# Side-chain substitutions in a minibinder against a plant BTB domain

A binder for this site on a BTB domain-containing protein from Pentapetalae faces two kinds of chemistry. The target's helices mix small and bulky nonpolar side chains with a few charges, while its N-terminal loop offers backbone groups able to form hydrogen bonds. One 77-residue minibinder must accommodate both. Every structure and every effect on binding described here is predicted by computation rather than measured.

Target sequence: MYTNAVTVATVPVLLDVLMAADKFEVASCMRHCSRVLRNMHMTHKSALLYPELPSSVLMAKAVQPLTDTAKQFLAARYKDITKF

Starting binder: SPEHRIVKYKTKQISKDEYELDLLLNDETKPRRIKVRQLKGKYIGIAPITIDGIDYFLIVIADKNGRIIKAFLLPIN

A model of the two together, with the target as the first chain:
């Protein structure tokens, strides 16, 4: 059985890894995975995925910069104009 | 820049929630062993690996039959 290509990690894949690193208690992997996610191009779709992470992951110090960046990204996309 | 890829692998189910994989990477003569463990319908393995003096996490994601879907290296810094 053969695999001949290196796959490029995507946001959903790295989120699966982040959750696995949390559950398997590999703190350095959590840190590195969070760094990679934070440095990736953020989109509306990816920014909405981060708040859906398990609370244990969201509370991790290594993940805080990622979720903070996502909140800032989403806030910048919503205008003050509301139906008031 | 050098590419690292899995040339071939063998999979063995070792429990209902775990597979053991023997992975042969390009330019290597010995297989590397990694366990993948179930998390939310996928099997994920995380193992430290050193290639040419550079440290990585080897990440392997497999389906429920132990067949690799994705594998990549995450640098450790």
């Amino acid at each position: 059985m053969y695999t001949n290509a290196v796959t490029v990690a995507t946001v959903p894949v790295l989120l699966d890894v982040l959750m696995a690193a949390d559950k398997f208690e590999v703190a350095s992997c959590m840190r590195h995975c969070s760094r990679v996610l934070r440095n990736m191009h953020m989109t509306h779709k990816s920014a909405l995925l981060y708040p859906e992470l398990p609370s244990s992951v969201l509370m991790a110090k290594a993940v805080q910069p990622l979720t903070d960046t996502a909140k800032q990204f989403l806030a910048a996309r919503y205008k003050d104009i509301t139906k008031f | 820049s050098p590419e690292h890829r899995i040339v071939k692998y063998k999979t063995k189910q070792i429990s209902k929630d775990e597979y053991e994989l023997d992975l042969l990477l390009n330019d290597e003569t010995k297989p590397r062993r990694i366990k993948v463990r179930q998390l939310k319908g996928k099997y994920i393995g995380i193992a430290p690996i050193t290639i040419d003096g550079i440290d990585y996490f080897l990440i392997v994601i497999a389906d429920k039959n132990g067949r690799i879907i994705k594998a990549f290296l995450l640098p450790i810094n």

In the starting model, binder strands 3 to 6 lie against the target's helices. The binder's Leu39 meets target Met19 and Ala20, its Phe57 and Leu74 meet target His32, and its Lys42 forms a salt bridge with target Asp16. Each mutant is made from, and compared with, the current lead, meaning the best design up to that point.

## His4 to Tyr, Ile6 to Phe and Pro31 to Val

Substituting His4 to Tyr, Ile6 to Phe and Pro31 to Val in the binder is predicted to be advantageous. The old loop residues 4 and 6 only graze the target's N-terminal segment, and their replacements make no steady contact. Position 31, on strand 3, is without a partner in either design. The contacts do not explain the gain, although valine generally suits a strand better than proline. All three substitutions pass into the current lead.

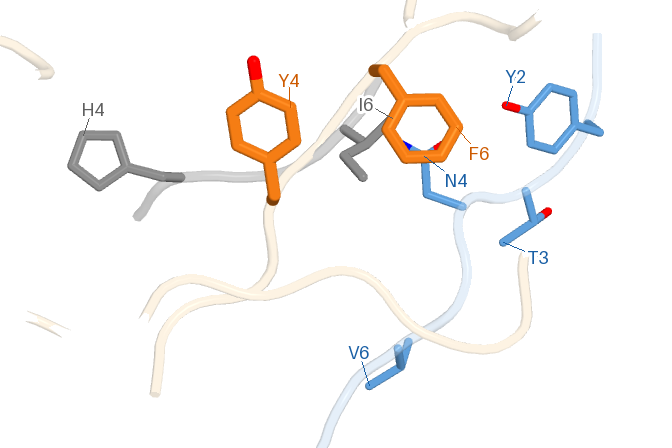
Binder Ile6 to Phe and His4 to Tyr are shown near target Tyr2, Thr3, Asn4 and Val6, with old side chains gray, new ones orange and target residues blue. Dashes in these pictures mark polar contacts in a single prediction; the text goes by what most predictions agree on, which may be fewer bonds.

## Ile54 to Lys and Leu74 to Ile

The mutant carrying Ile54 to Lys and Leu74 to Ile is expected to be a stronger binder. Position 54, on strand 5, has no steady target contact before or after. On strand 6, Ile74 keeps leucine's contact with target His32 and adds Cys33, while binder Phe72 gains target Leu14. Fuller nonpolar packing may be responsible, but the substitutions are not separated. Both are kept.

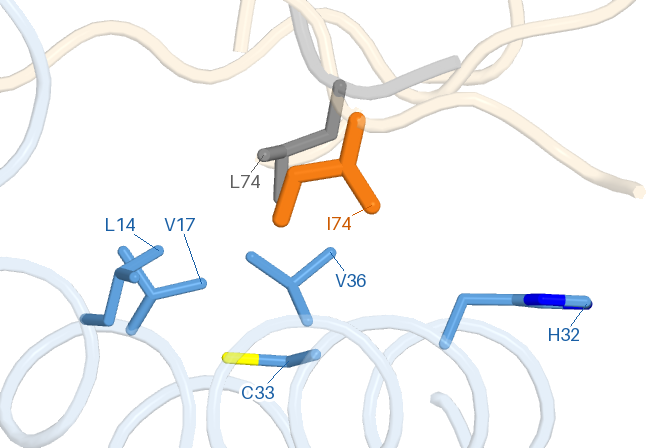
Binder Leu74 to Ile is shown with target Leu14, Val17, His32, Cys33 and Val36.

## Gln38 to His and Leu39 to Phe

Together, Gln38 to His and Leu39 to Phe on strand 3 are predicted to boost binding. Position 38 stays peripheral, brushing target Phe24 instead of Lys23. Phe39 covers target Met19 and Ala20, as leucine does, and also reaches Lys23. A broad ring can plausibly lie over the small alanine and against the hydrocarbon stretches of the two longer side chains. Although the binder's Lys42 salt bridge is lost, this mutant becomes the current lead.

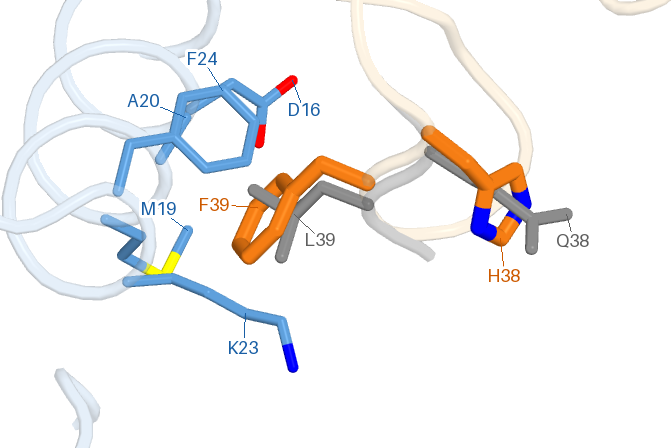
Binder Leu39 to Phe and Gln38 to His appear beside target Asp16, Met19, Ala20, Lys23 and Phe24.

## Phe57 to Met and Ile61 to Val

Changing Phe57 to Met and Ile61 to Val, both on strand 5, is expected to reduce affinity. Methionine retains target Ser28 and Cys29 but loses Val26, and the shorter Val61 no longer brushes target Val17. New backbone hydrogen bonds to the target's N-terminal loop appear, yet seem not to offset the thinner packing. The pair is discarded.

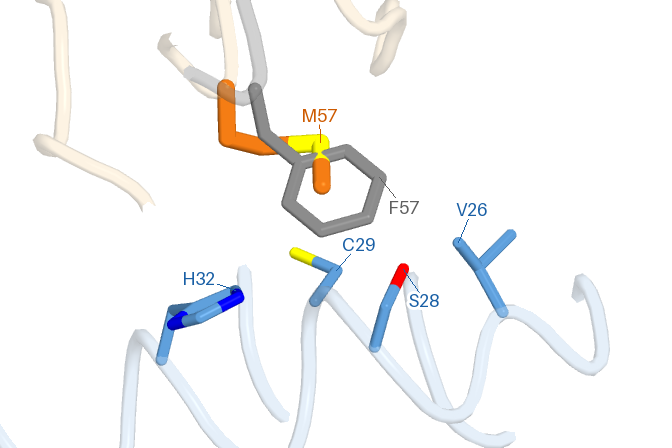
Binder Phe57 to Met is drawn against target Val26, Ser28, Cys29 and His32.

## Tyr4 to His, Val31 to Pro and Phe39 to Leu

Reverting Tyr4 to His, Val31 to Pro and Phe39 to Leu is predicted to be severely damaging. The binder shifts on the target, and Leu39 holds target Ala20 and Lys23 without Met19. His4 makes only glancing contacts and Pro31 no steady ones. Binder Lys42 recovers its salt bridge to target Asp16, which does not rescue the mutant. The current lead stands.

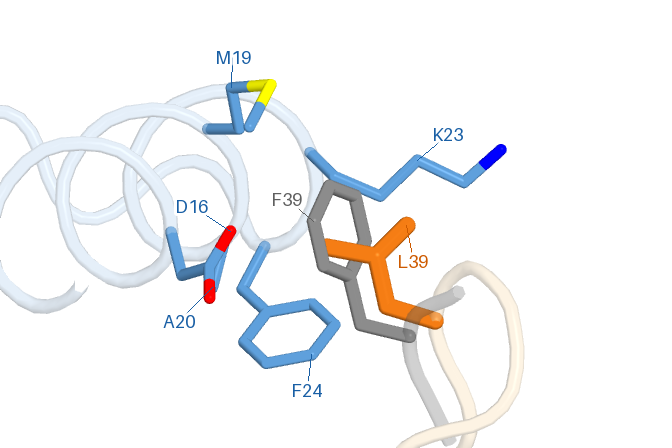
Binder Phe39 to Leu is shown with target Asp16, Met19, Ala20, Lys23 and Phe24.

## Ile46 to Glu and Ile74 to Asn

Introducing Ile46 to Glu and Ile74 to Asn is expected to enhance affinity. The binder settles into a different position. Residue 74 leaves target His32 and Cys33 for Val8, Ala9 and Val36, and its new amide hydrogen-bonds to the backbone of Ala9. On strand 4, Glu46 keeps target Cys29 but gives up Ala21. Binder Tyr4 now packs on target Val6 and forms a backbone hydrogen bond with it. Asparagine may help fasten the target's loop, a polar role unavailable to isoleucine, though its share of the gain is unknown. Both substitutions enter the current lead.

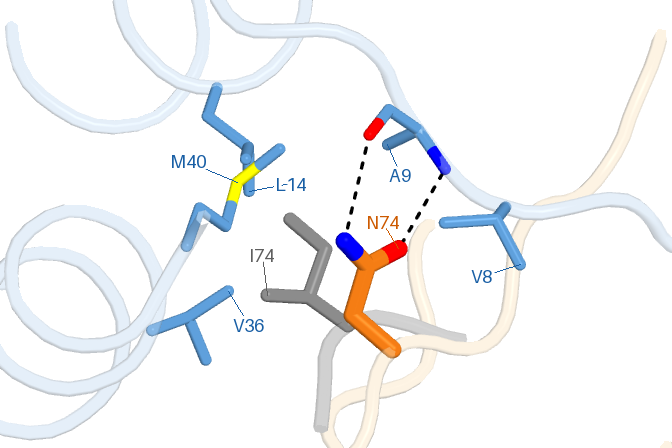
Binder Ile74 to Asn is shown near target Val8, Ala9, Leu14, Val36 and Met40, with the old binder laid onto the new pose.

## Tyr4 to Asp and Phe39 to His

With Tyr4 to Asp and Phe39 to His, the mutant is expected to be a much weaker binder. Asp4 loses both of tyrosine's interactions with target Val6, and binder Arg5 and Phe6 lose hydrogen bonds to target Asn4. The smaller, more polar ring of His39 retains target Met19 and Ala20 but misses Lys23. Either site could account for the loss, and neither substitution is kept.

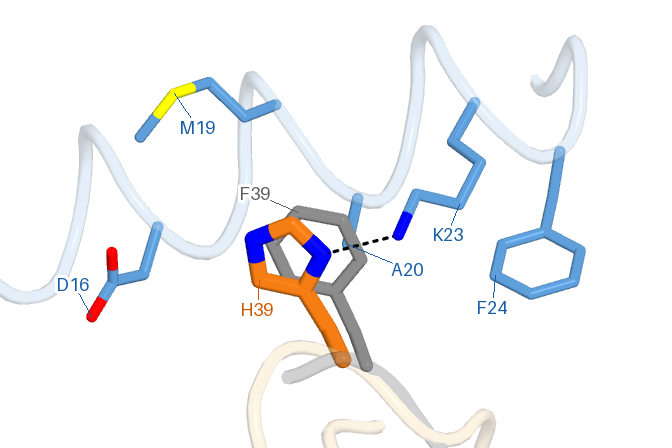
Binder Phe39 to His is drawn beside target Asp16, Met19, Ala20, Lys23 and Phe24.

## Phe6 to Ile and Glu46 to Ile

Restoring isoleucine twice, by Phe6 to Ile and Glu46 to Ile, is predicted to be harmful. Ile6 preserves the backbone hydrogen bond to target Asn4 but packs on Val6 instead of Thr3 and Asn4, and binder Arg5 loses its hydrogen bond. Ile46 adds target Val17 to Cys29, so extra nonpolar contact does not guarantee a better prediction. The current lead is retained.

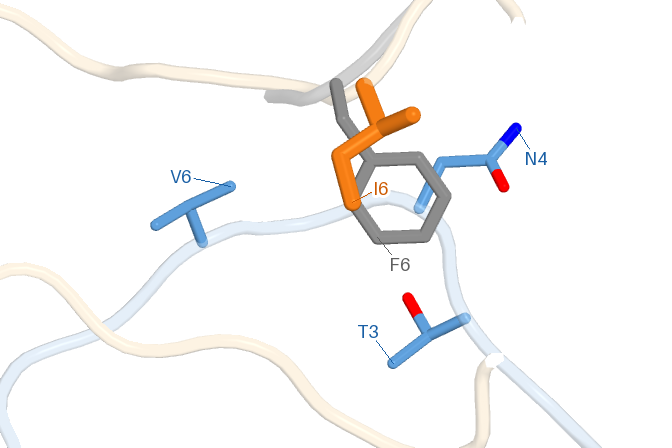
Binder Phe6 to Ile is shown with target Thr3, Asn4 and Val6.

## Phe39 to His and Phe72 to Leu

The combination of Phe39 to His and Phe72 to Leu is predicted to diminish binding sharply. No reliable arrangement of the complex emerges, so new contacts cannot be assigned. In the current lead, Phe72 on strand 6 packs against target Thr7, Ala9 and Val13, where loop meets helix. Shrinking both it and Phe39 may weaken two anchors at once. The mutant is dropped.

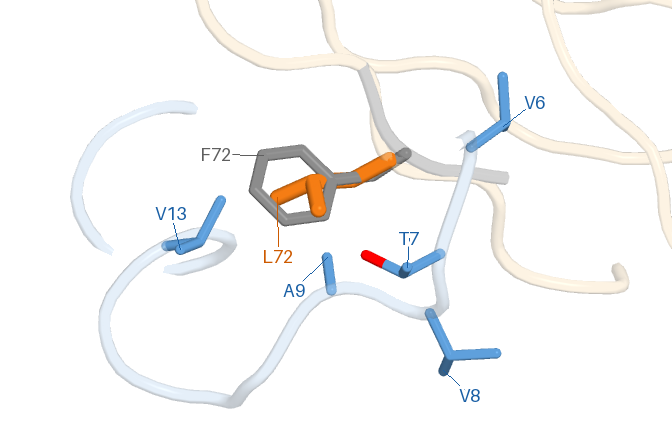
Binder Phe72 to Leu is shown near target Val6, Thr7, Val8, Ala9 and Val13, with the mutant laid onto the earlier design's pose.

## Arg5 to His and His38 to Met

Arg5 to His with His38 to Met is predicted to be tolerated. His5 still packs on target Asn4 without arginine's hydrogen bond, while binder Phe6 gains one to that residue. Met38, like histidine, only skims target Phe24. These positions appear to allow some variation, but with no clear gain the current lead stays.

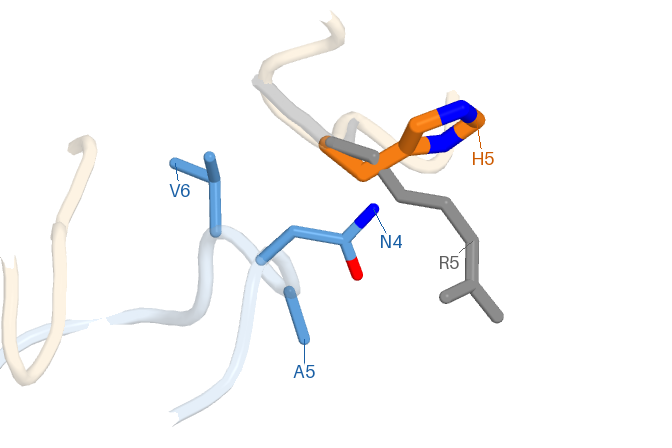
Binder Arg5 to His is drawn with target Asn4, Ala5 and Val6.

## His38 to Asp, Glu46 to Ile and Asn74 to Leu

A mutant combining His38 to Asp, Glu46 to Ile and Asn74 to Leu is expected to reduce affinity greatly. Leu74 cannot make the side-chain hydrogen bond to target Ala9 and sits only loosely against the helices. Ile46 regains target Ala21, and Asp38 has no steady contact. The binder moves, and its Tyr4 releases target Val6. This supports the inference that Asn74 and Glu46 together favor a position that engages the target's loop. The mutant is set aside.

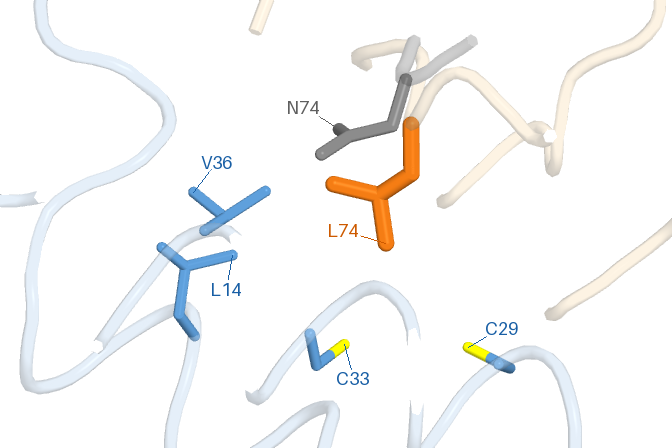
Binder Asn74 to Leu is shown near target Leu14, Cys29, Cys33 and Val36, with the old binder laid onto the new pose.

## Phe39 to Met and Ile69 to Val

Pairing Phe39 to Met with Ile69 to Val is predicted to be highly damaging. Flexible Met39 touches target Ala20 and Phe24, abandoning Met19 and Lys23, which suggests that hydrophobicity alone does not replace the ring. On strand 6, Val69 keeps target Tyr2 but loses the backbone hydrogen bond to Thr3. Neither is carried forward.

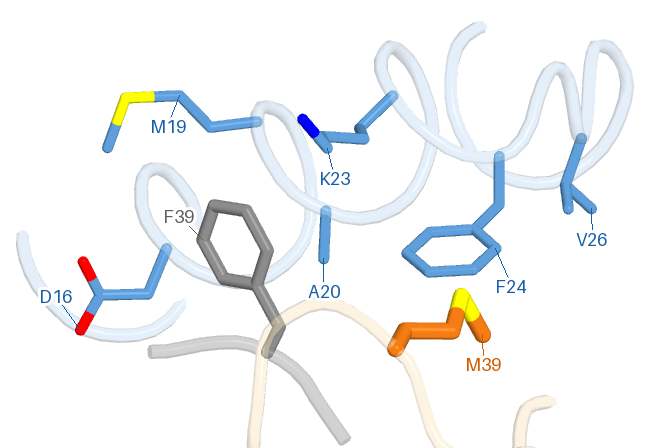
Binder Phe39 to Met appears with target Asp16, Met19, Ala20, Lys23, Phe24 and Val26.

## Phe39 to Tyr and Ile59 to Val

Substituting Phe39 to Tyr and Ile59 to Val is predicted to be harmless. Tyr39 reproduces the packing on target Met19, Ala20 and Lys23, and Val59, on strand 5, still meets target Val17. The shared six-membered ring seems to be what counts at position 39. The current lead is unchanged.

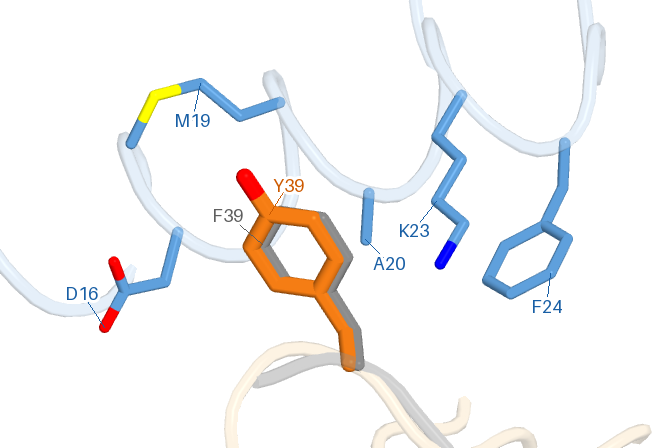
Binder Phe39 to Tyr is shown against target Asp16, Met19, Ala20, Lys23 and Phe24.

## Phe39 to Leu, Lys42 to Leu and Ile69 to Trp

Phe39 to Leu, Lys42 to Leu and Ile69 to Trp yield what is expected to be a far weaker binder. Leu39 contacts only target Ala20. On strand 4, uncharged Leu42 forfeits the salt bridge to target Asp16, which is present in the current lead. Trp69 keeps isoleucine's contacts and adds a hydrogen bond to the backbone of target Met1, apparently too little compensation. All three are discarded.

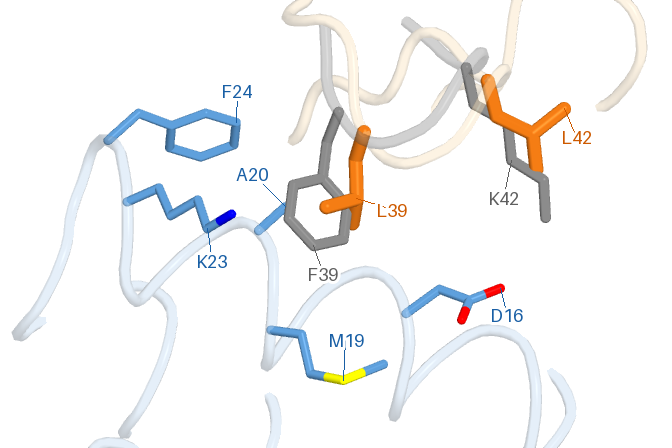
Binder Phe39 to Leu and Lys42 to Leu are drawn with target Asp16, Met19, Ala20, Lys23 and Phe24.

## Phe39 to Gln and Lys70 to Phe

Changing Phe39 to Gln and Lys70 to Phe is predicted to be very harmful. The complex cannot be modelled with confidence. Polar glutamine is probably a poor match for the patch around target Ala20, but a ring replacing Lys70, which only grazes target Thr3 from strand 6, may also contribute. The current lead remains.

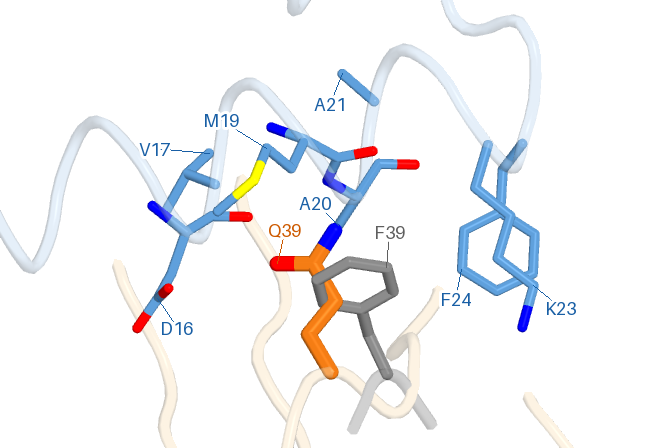
Binder Phe39 to Gln is shown near target Asp16, Met19, Ala20, Lys23 and Phe24, with the mutant laid onto the earlier design's pose.

## Arg67 to Tyr, Phe72 to Tyr and Ile76 to Ala

Together, Arg67 to Tyr, Phe72 to Tyr and Ile76 to Ala are predicted to diminish binding markedly. Tyr72 keeps phenylalanine's partners, though its hydroxyl could carry a cost. The visible losses lie in the binder's loops: Tyr67 leaves target Tyr2, and Ala76 has only a backbone hydrogen bond to target Arg35, where isoleucine packs on His32, Arg35 and Val36. Binder Arg5 and Phe6 also loosen from target Asn4. The mutant is not adopted.

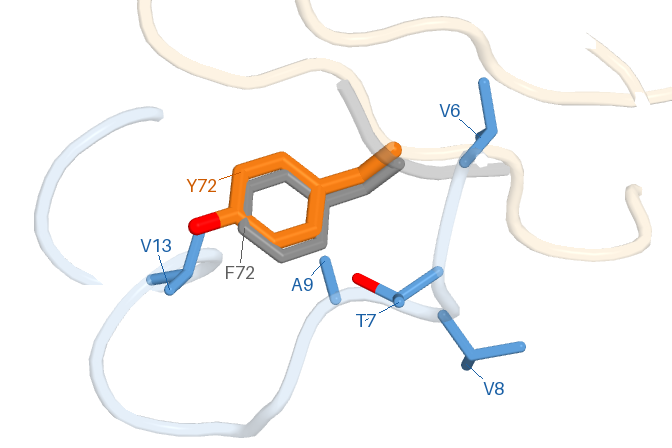
Binder Phe72 to Tyr is shown with target Val6, Thr7, Val8, Ala9 and Val13.

## The resulting design

The best design overall is the lead established by Ile46 to Glu and Ile74 to Asn. It also carries Tyr4, Phe6, Val31, His38, Phe39 and Lys54. Its interface is modelled with confidence, and it is expected to be a much stronger binder than the starting design.

Final binder: SPEYRFVKYKTKQISKDEYELDLLLNDETKVRRIKVRHFKGKYIGEAPITIDGKDYFLIVIADKNGRIIKAFLNPIN

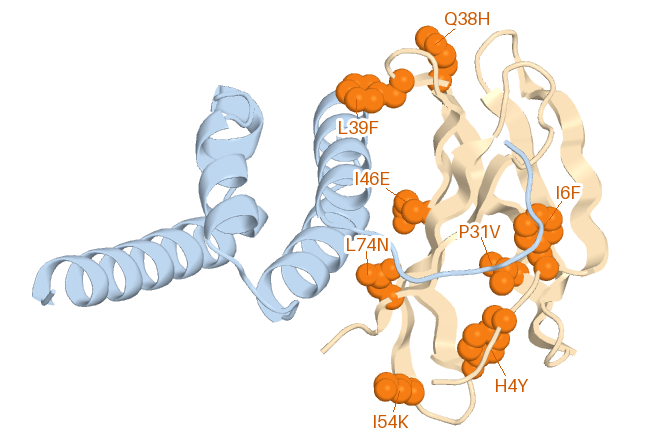
The final complex shows the target in pale blue and the binder in pale orange, with side chains that differ from the start as orange spheres.

## What this target wants from a binder

Because every mutant combines substitutions, preferences at single positions are inferences. The predictions most consistently favor phenylalanine or tyrosine at binder position 39, spanning target Met19, Ala20 and Lys23. They also favor bulky nonpolar packing on the helices, from binder Phe57 around target Cys29 and His32, Phe72 at Val13, and Ile76 at Val36. Binder Lys42 supplies a positive partner for target Asp16.

Along the target's N-terminal loop, the favored design makes backbone hydrogen bonds from binder positions 4, 6, 69, 71 and 73, with aromatic side chains at 4 and 6. Asn74, accompanied by Glu46, adds an amide that bonds to the backbone of target Ala9.

The predictions argue against aliphatic or small polar residues at binder position 39, against shrinking the side chains at 57, 72 or 76, and against returning 46 and 74 to nonpolar residues, even where that adds contact with the target's helices.